# Shaping an antibody against an MmcQ/YjbR family DNA-binding protein

The surface this antibody covers on its target, an MmcQ/YjbR family DNA-binding protein, is mostly helical, with charged side chains set among nonpolar ones. The binder is an Fv, the paired variable domains of a heavy chain (HC) and a light chain (LC). All structures and outcomes here are computed predictions, and real binding may differ.

Target sequence: MADDVDAIFQRLKRLTAEAGLPDVEESTSYGNPALKVGGKSFVAVKNAETIVISISLDDKEHLLEMAPDVYFQTDHYVGWPHLPVRAAVIGDEELRLRLIGAWLFRAPKKLAAGFKDQARS

Starting binder: VH: QVQLVQSGAEVKKPGSSVKVSCKASGGNLKYITYHWVRQAPGQGLEWMGGILPVYGVADYNQRFKGRVTITADESTSTAYMELSSLRSEDTAVYYCARSYIGDNDNRGLDYWGQGTLVTVSS VL: DIVMTQTPLSLSVTPGQPASISCRSSQSMVESSLRTYLHWYLQKPGQSPQLLIYFVSNRASGVPDRFSGSGSGTDFTLKISRVEAEDVGVYYCMQSSPNSITFGQGTKLEIK

Predicted structure:
């Protein structure tokens, strides 16, 4: 339902703000609500059940193997750095972790380095 | 067989600094968040801060107001806590503990180090 | 900061009798997802703390079923159905929120 999609998107916005991720911009990706950094989408709400995150292929492979109840893949995403996530299963602390990783994956290198330096002390 | 092993006890003078280490072994080490928790004699547990080395993200208890620095070396699976401008009130056992949330949501601090006694005396 | 308040701070129990420890948070725990990040720890004399209960009510591995946790919102409870000598120590509740962790003051359990 559209209300469920909006609820998921509000959850993503809250968690990115709590993580202190700079330069996050609201947008759409193929008509779906998305968050971008440096003009690149790092997360989107695919539908009322599914979040799609940006992720390295190595991390994607690991998560699909170790946590298939949370993470899944359709043929569309095979070989791409995009990972479907079951929104109703993933907890906030794990999702916050994934959002930080996705943002770092897409962020311009200087911006990503600045974020990491800020956390040092 | 997750294990956290801390550096040994230290005696320090007021105004100096101390750096305590915590080496993790066993289990998946990539998404470990290392936490530092101290306990003064006869007192409760006080969270000082934590670091997630894979993303370089650290969080601090504001009570320490910049006196604490938490770092990590991902290649050796070792976290460090440095506390500066030591006072007698900083005499405590300093624990490291981990949370693991990489593929298993935050279930709290599930493994703890043995603790490191830091004594601050003149 | 969320303040976690435990009651009682000290508890003296005859072996075989039940015990109950309350933990209250200064703010409602965030309920936007599947879980409440509220956990319980036991620190036995001379030992490091150990995890007993995670997500309010789930027993950690190896924890006897005489330990149970419950609660929601601001009020949480740890119960021991029949206290044994090995249960002596200090019990802490702990909350995790983005960017911070806070513990309750601790509840010391002693055997009469």

Numbering runs sequentially along each chain, without a standard antibody scheme. Binder residues are marked HC or LC, and unmarked residues belong to the target. Each variant is made from and compared with the parent sequence, the best design so far.

## 1. HC positions 30 and 103

Changing HC lysine 30 to tyrosine and HC aspartate 103 to tryptophan leaves predicted binding about equal: true or false?

False; it is far worse. In CDR-H1, HC Tyr30 trades a salt bridge with Asp59 for a hydrogen bond and contact with His62. In CDR-H3, HC Trp103 leaves Met66 and only grazes Ala67 and Glu94. Either the lost charge or the added bulk could be responsible.

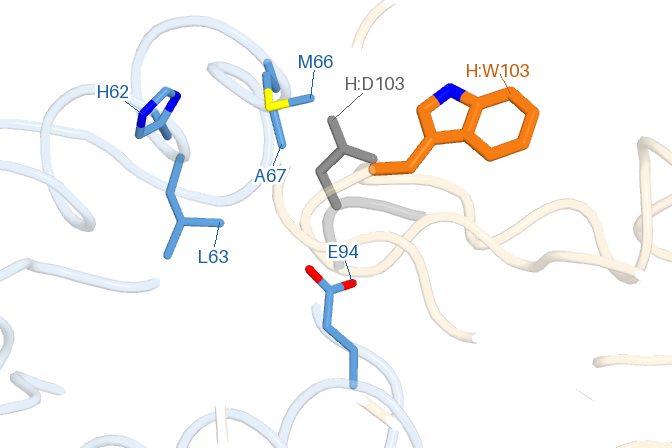
HC aspartate 103 to tryptophan near Met66, Ala67 and Glu94, with the old side chain gray, the new one orange and target residues blue. Throughout, dashed lines are the polar contacts of just the one model drawn; a bond that most other predictions lack is treated as absent in the text.

## 2. HC position 105 and LC position 32

How does binding shift, if at all, with HC aspartate 105 to phenylalanine and LC serine 32 to phenylalanine?

The prediction shifts sharply downward. In the parent sequence, HC Asp105 hydrogen-bonds to the Glu94 backbone and LC Ser32 to Arg14. Phenylalanine side chains can make neither bond, but the variant cannot be placed reliably, so its contacts are unknown.

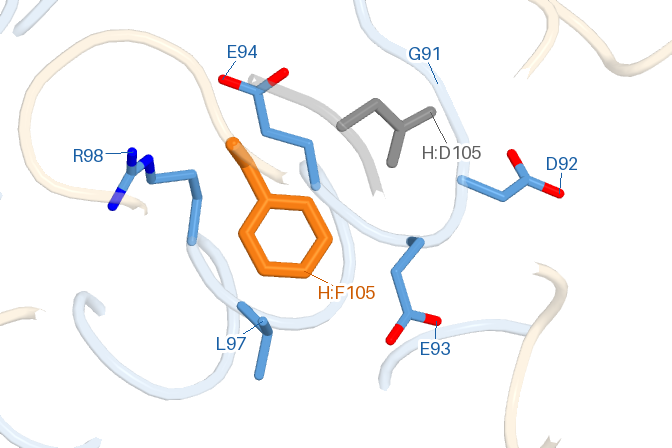
HC aspartate 105 to phenylalanine, with target Glu93, Glu94 and Leu97.

## 3. HC positions 52, 101 and 103

Would HC leucine 52 to isoleucine, HC isoleucine 101 to valine and HC aspartate 103 to leucine hurt the binder's grip?

Yes, the modelled grip weakens greatly. HC position 52 still brushes Leu97, but the shorter HC Val101 gives up its packing there, and HC Leu103 loses Met66. The binder also shifts and sheds contacts with Asp92, Glu93 and Phe115, so the damage appears widespread.

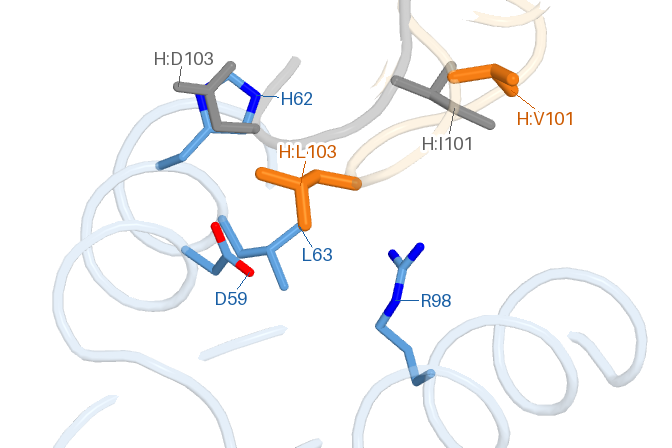
HC aspartate 103 to leucine and HC isoleucine 101 to valine near Leu63 and Arg98, with the old binder overlaid on the new pose.

## 4. HC position 101 and LC position 32

Is it true that a variant with HC isoleucine 101 to tyrosine and LC serine 32 to histidine binds about as well as the parent sequence?

No, it is predicted to bind far worse. HC Ile101 rests against Leu97 and LC Ser32 bonds to Arg14. Larger rings may fit poorly there, though no dependable arrangement emerges to show it.

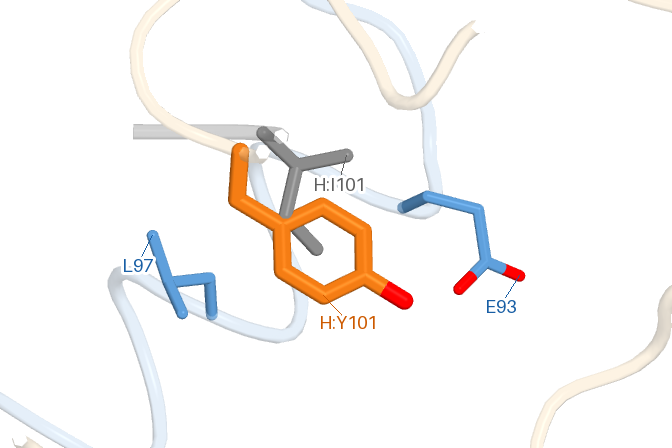
HC isoleucine 101 to tyrosine near Glu93 and Leu97, with the variant overlaid on the earlier pose.

## 5. HC positions 56 and 105

Which way, if any, does binding move with HC glycine 56 to aspartate and HC aspartate 105 to serine?

Computed binding falls steeply. HC Gly56 originally skims Lys116 and Ala119, while HC Asp105 holds the Glu94 backbone. Losing glycine's flexibility or aspartate's hydrogen bond might matter, but the variant's placement is too uncertain to tell.

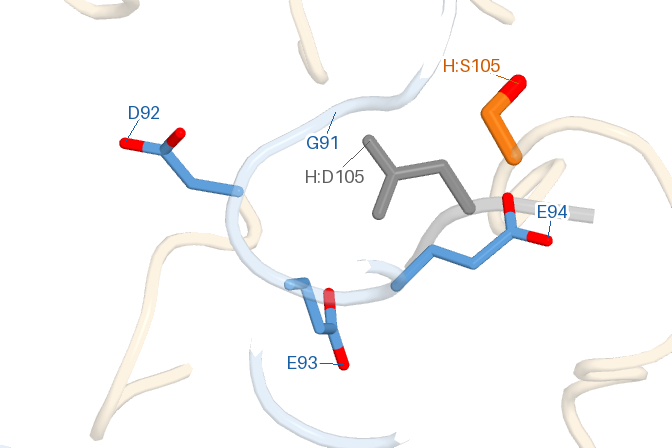
HC aspartate 105 to serine, with target Asp92, Glu93 and Glu94.

## 6. HC positions 55 and 56

Would HC tyrosine 55 to threonine and HC glycine 56 to glutamate loosen the binder's hold?

Yes, the expected hold is much weaker. HC Tyr55 in CDR-H2 lies across Leu97, Ile100, Gly101 and Leu104. Threonine probably covers less of this nonpolar patch, although there is no trustworthy pose and the glutamate may contribute.

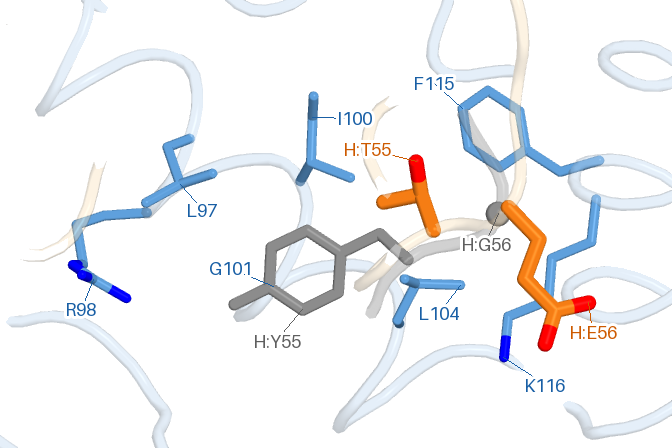
HC tyrosine 55 to threonine and HC glycine 56 to glutamate near Leu97, Leu104 and Lys116, overlaid on the earlier pose.

## 7. LC positions 34 and 99

True or false: LC leucine 34 to aspartate and LC asparagine 99 to serine leave binding about the same?

False; predicted binding is far poorer, with no reliable placement. LC Leu34 sits against Ala88 and Val89, whereas LC Asn99 hardly reaches Glu18. Putting a charge beside that nonpolar pair is a plausible cost.

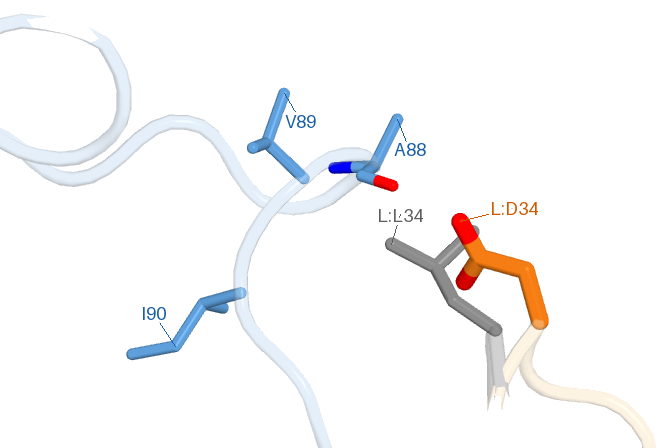
LC leucine 34 to aspartate, with target Ala88, Val89 and Ile90.

## 8. HC positions 102 and 105

What happens to binding with HC glycine 102 to glutamate and HC aspartate 105 to serine?

It is predicted to drop a long way. The parent sequence bonds to Arg98 through the HC Gly102 backbone and to Glu94 through HC Asp105. Both bonds may be disturbed, but the variant has no credible pose to inspect.

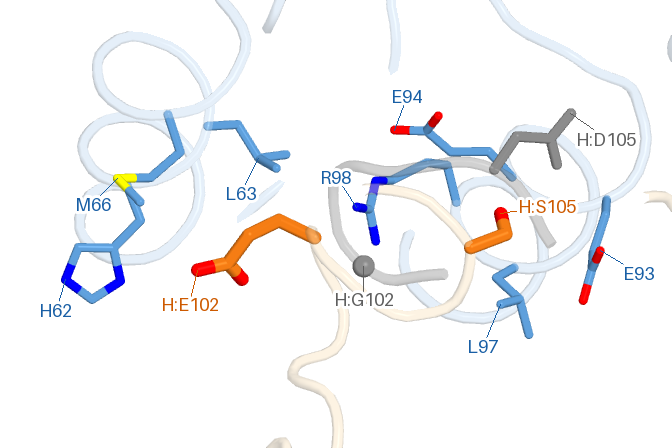
HC glycine 102 to glutamate and HC aspartate 105 to serine, with target Met66, Glu94 and Arg98.

## 9. HC positions 102 and 103

Would HC glycine 102 to leucine and HC aspartate 103 to glycine hurt the grip?

No, the predicted grip improves, and both replacements are carried forward. HC position 102 exchanges its backbone bond to Arg98 for packing against Leu63, Met66 and Ala67. HC position 103, formerly against Met66, now bonds to Glu94 through its backbone.

The binder shifts, losing hydrogen bonds from HC Tyr31 and HC Asp105. Covering a nonpolar patch with leucine may outweigh those losses, while glycine may let the loop settle and removes an acid near Glu94.

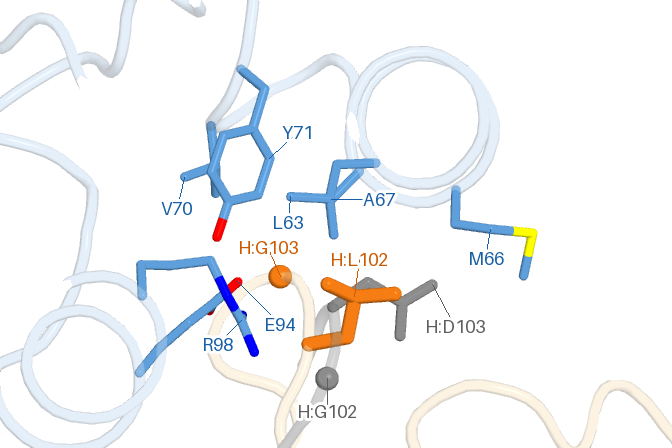
HC glycine 102 to leucine and HC aspartate 103 to glycine, with target Leu63, Met66, Ala67 and Glu94.

## 10. HC position 55 and LC position 32

With HC tyrosine 55 to leucine and LC serine 32 to asparagine, binding stays about equal: true or false?

False; modelled binding is far worse. HC Leu55 touches Leu97, Ile100 and Gly101 but lacks tyrosine's bond to Arg98 and its reach to Leu104. LC Asn32 only brushes Arg11 and Asp92, where serine has no stable partner. Nonpolar character alone may be insufficient at HC position 55.

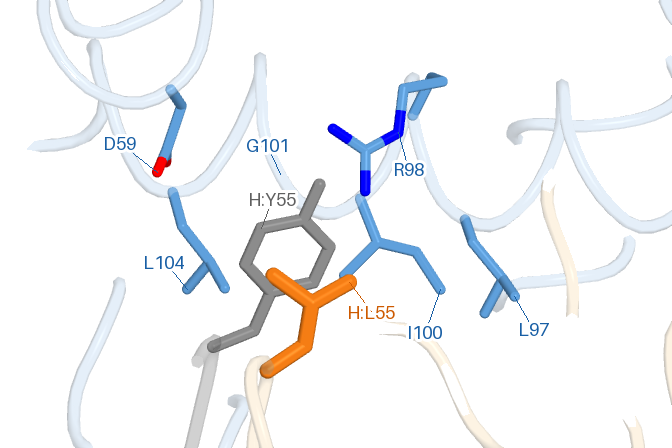
HC tyrosine 55 to leucine, with target Leu97, Arg98, Gly101 and Leu104.

## 11. HC positions 59 and 102, LC position 37

How, if at all, does binding respond to HC aspartate 59 to tryptophan, HC leucine 102 to asparagine and LC tyrosine 37 to arginine?

It falls heavily in the prediction. HC Trp59 swaps a salt bridge with Arg120 for contact with Leu97. Polar HC Asn102 gives up leucine's packing and merely grazes Leu63 and Arg98, while LC position 37 moves its faint contact from Glu93 to Glu94. The HC losses seem the likelier causes.

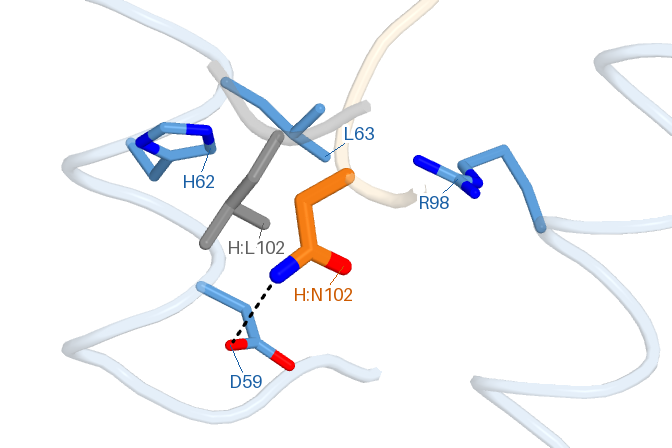
HC leucine 102 to asparagine near Leu63 and Arg98, with the old binder overlaid on the new pose.

## 12. HC positions 31 and 106, LC position 29

Would HC tyrosine 31 to aspartate, HC asparagine 106 to serine and LC methionine 29 to leucine weaken binding?

Yes, binding is expected to weaken. HC Asp31 gains a hydrogen bond to His62 and a salt bridge to Arg98, but loses the ring's packing against both and against Leu63. HC Ser106 keeps the bond to Glu93, and LC position 29 still has no lasting contact. The new polar links may not repay the lost packing here.

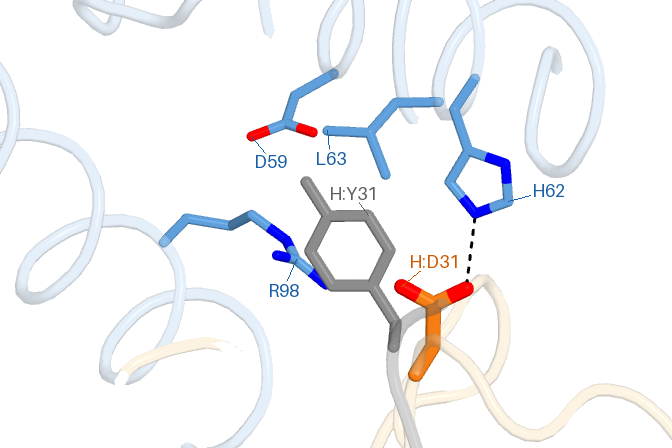
HC tyrosine 31 to aspartate, with target His62, Leu63 and Arg98.

## 13. HC positions 30, 102 and 103

Is it true that HC lysine 30 to histidine, HC leucine 102 to tyrosine and HC glycine 103 to glutamate make little difference?

No, computed binding is much worse. HC His30 reduces the Asp59 salt bridge to a hydrogen bond, HC Tyr102 leaves the nonpolar patch, and HC Glu103 loses the backbone bond to Glu94. New LC hydrogen bonds to Asp92 and Glu93 apparently cannot compensate.

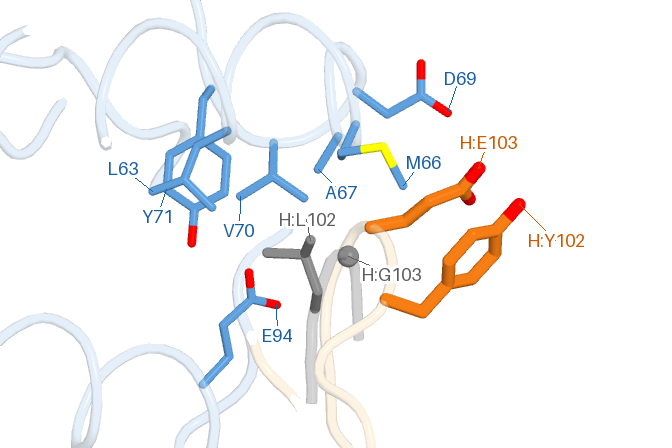
HC leucine 102 to tyrosine and HC glycine 103 to glutamate, with target Met66, Val70 and Glu94.

## 14. HC position 54 and LC position 31

Does binding shift with HC valine 54 to arginine and LC glutamate 31 to aspartate?

The prediction shifts upward, and both replacements join the parent sequence. Where valine scarcely reaches target Asp59, HC Arg54 forms salt bridges with Asp58 and Asp59, although HC Lys30 loses its own. LC position 31, previously unengaged, now bonds to the Asp92 backbone despite the nearby like charge. Matching the acidic pair probably helps, but neither replacement is tested alone.

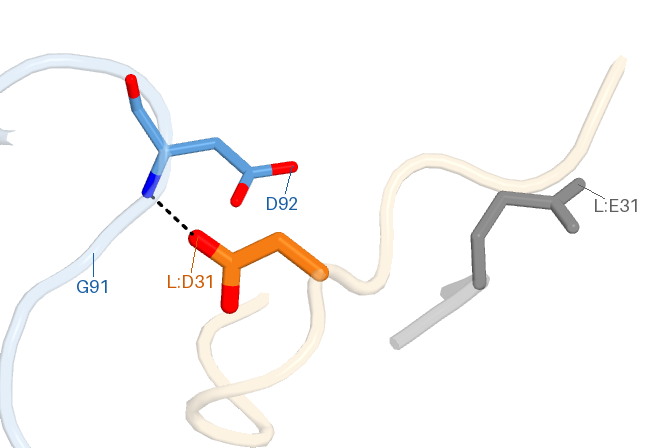
LC glutamate 31 to aspartate near Gly91 and Asp92, with the old binder overlaid on the new pose.

## 15. HC positions 30 and 52

Would HC lysine 30 to arginine and HC leucine 52 to methionine hurt the hold?

No, predicted binding holds steady, and the parent sequence stays. HC Arg30 keeps lysine's contact with His62, adding a hydrogen bond there and salt bridges to Asp58 and Asp59. HC Met52 meets Leu97 as leucine does. The extra bridges may add little because HC Arg54 already serves that pair.

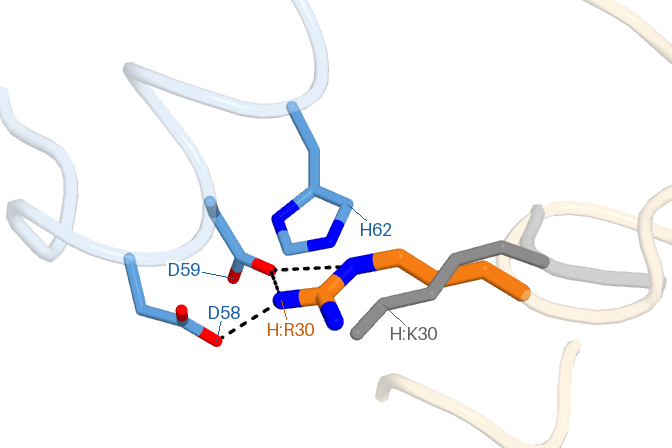
HC lysine 30 to arginine, with target Asp58, Asp59 and His62.

## 16. HC positions 31 and 106, LC position 37

True or false: HC tyrosine 31 to aspartate, HC asparagine 106 to glycine and LC tyrosine 37 to methionine leave binding about equal?

True, as modelled, and the variant is not kept. HC Asp31 again trades ring packing for polar links to His62 and Arg98. HC Gly106 loses the Glu93 bond, and LC Met37 stays against Glu93 but drops the Asp92 backbone bond. New bonds from LC Ser32 to Arg11 and Arg14 may offset these losses.

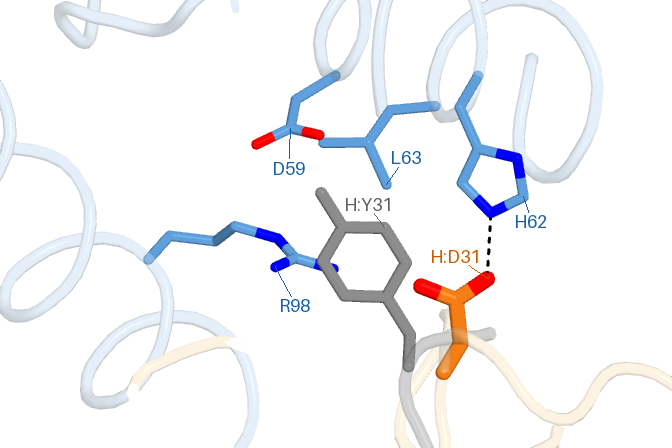
HC tyrosine 31 to aspartate, with target Asp59, His62 and Arg98.

## 17. HC position 31, LC positions 33 and 96

How does binding move, if at all, with HC tyrosine 31 to phenylalanine, LC serine 33 to alanine and LC serine 96 to proline?

Predicted binding rises, and all three replacements are kept. HC Phe31 loses the hydrogen bond to Asp59 but lies against it, His62, Leu63 and Arg98. LC Ala33, like serine, skims the loop from Ala88 to Gly91, and LC Pro96 gives up a bond to Glu93.

These local changes do not readily explain the gain. It may arise elsewhere, as HC Lys30 regains its Asp59 salt bridge and HC Tyr100 engages His62 and Met66.

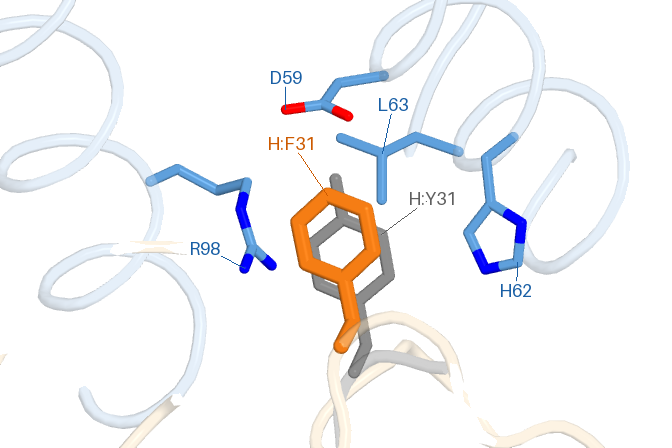
HC tyrosine 31 to phenylalanine, with target Asp59, His62, Leu63 and Arg98.

## Which design comes out best?

Variant 17 does, with a confidently modelled interface and far better predicted binding than the start. It accumulates HC Phe31, HC Arg54, HC Leu102, HC Gly103, LC Asp31, LC Ala33 and LC Pro96.

Final binder: VH: QVQLVQSGAEVKKPGSSVKVSCKASGGNLKFITYHWVRQAPGQGLEWMGGILPRYGVADYNQRFKGRVTITADESTSTAYMELSSLRSEDTAVYYCARSYILGNDNRGLDYWGQGTLVTVSS VL: DIVMTQTPLSLSVTPGQPASISCRSSQSMVDSALRTYLHWYLQKPGQSPQLLIYFVSNRASGVPDRFSGSGSGTDFTLKISRVEAEDVGVYYCMQPSPNSITFGQGTKLEIK

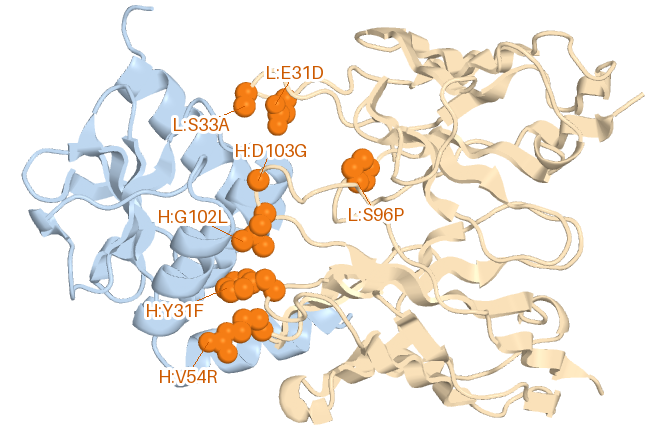
The whole final complex, with the target pale blue, the binder pale orange and side chains that differ from the start as orange spheres.

## What does this target want from a binder?

The predictions favor positive side chains at HC positions 30 and 54, facing Asp58 and Asp59. Beside them, they favor an aromatic ring at HC position 31 against His62 and Leu63, although aspartate is tolerated in one combination. In CDR-H3, the preferred arrangement has HC Ile101 on Leu97, HC Leu102 on the nonpolar patch around Leu63 and Ala67, and HC Gly103 offering its backbone to Glu94.

HC Tyr55 supplies both a ring for Gly101 and Leu104 and a hydrogen bond for Arg98. Around Asp92 and Glu93, the best design uses hydrogen-bonding side chains: HC Asn106, LC Asp31, LC Ser32 and LC Tyr37.

The predictions disfavor variants that shrink HC Tyr55, put polar or aromatic residues at HC position 102, add bulk at HC position 103 or LC position 32, replace HC Asp105, or make LC Leu34 acidic. Because every variant combines replacements, each of these preferences remains an inference.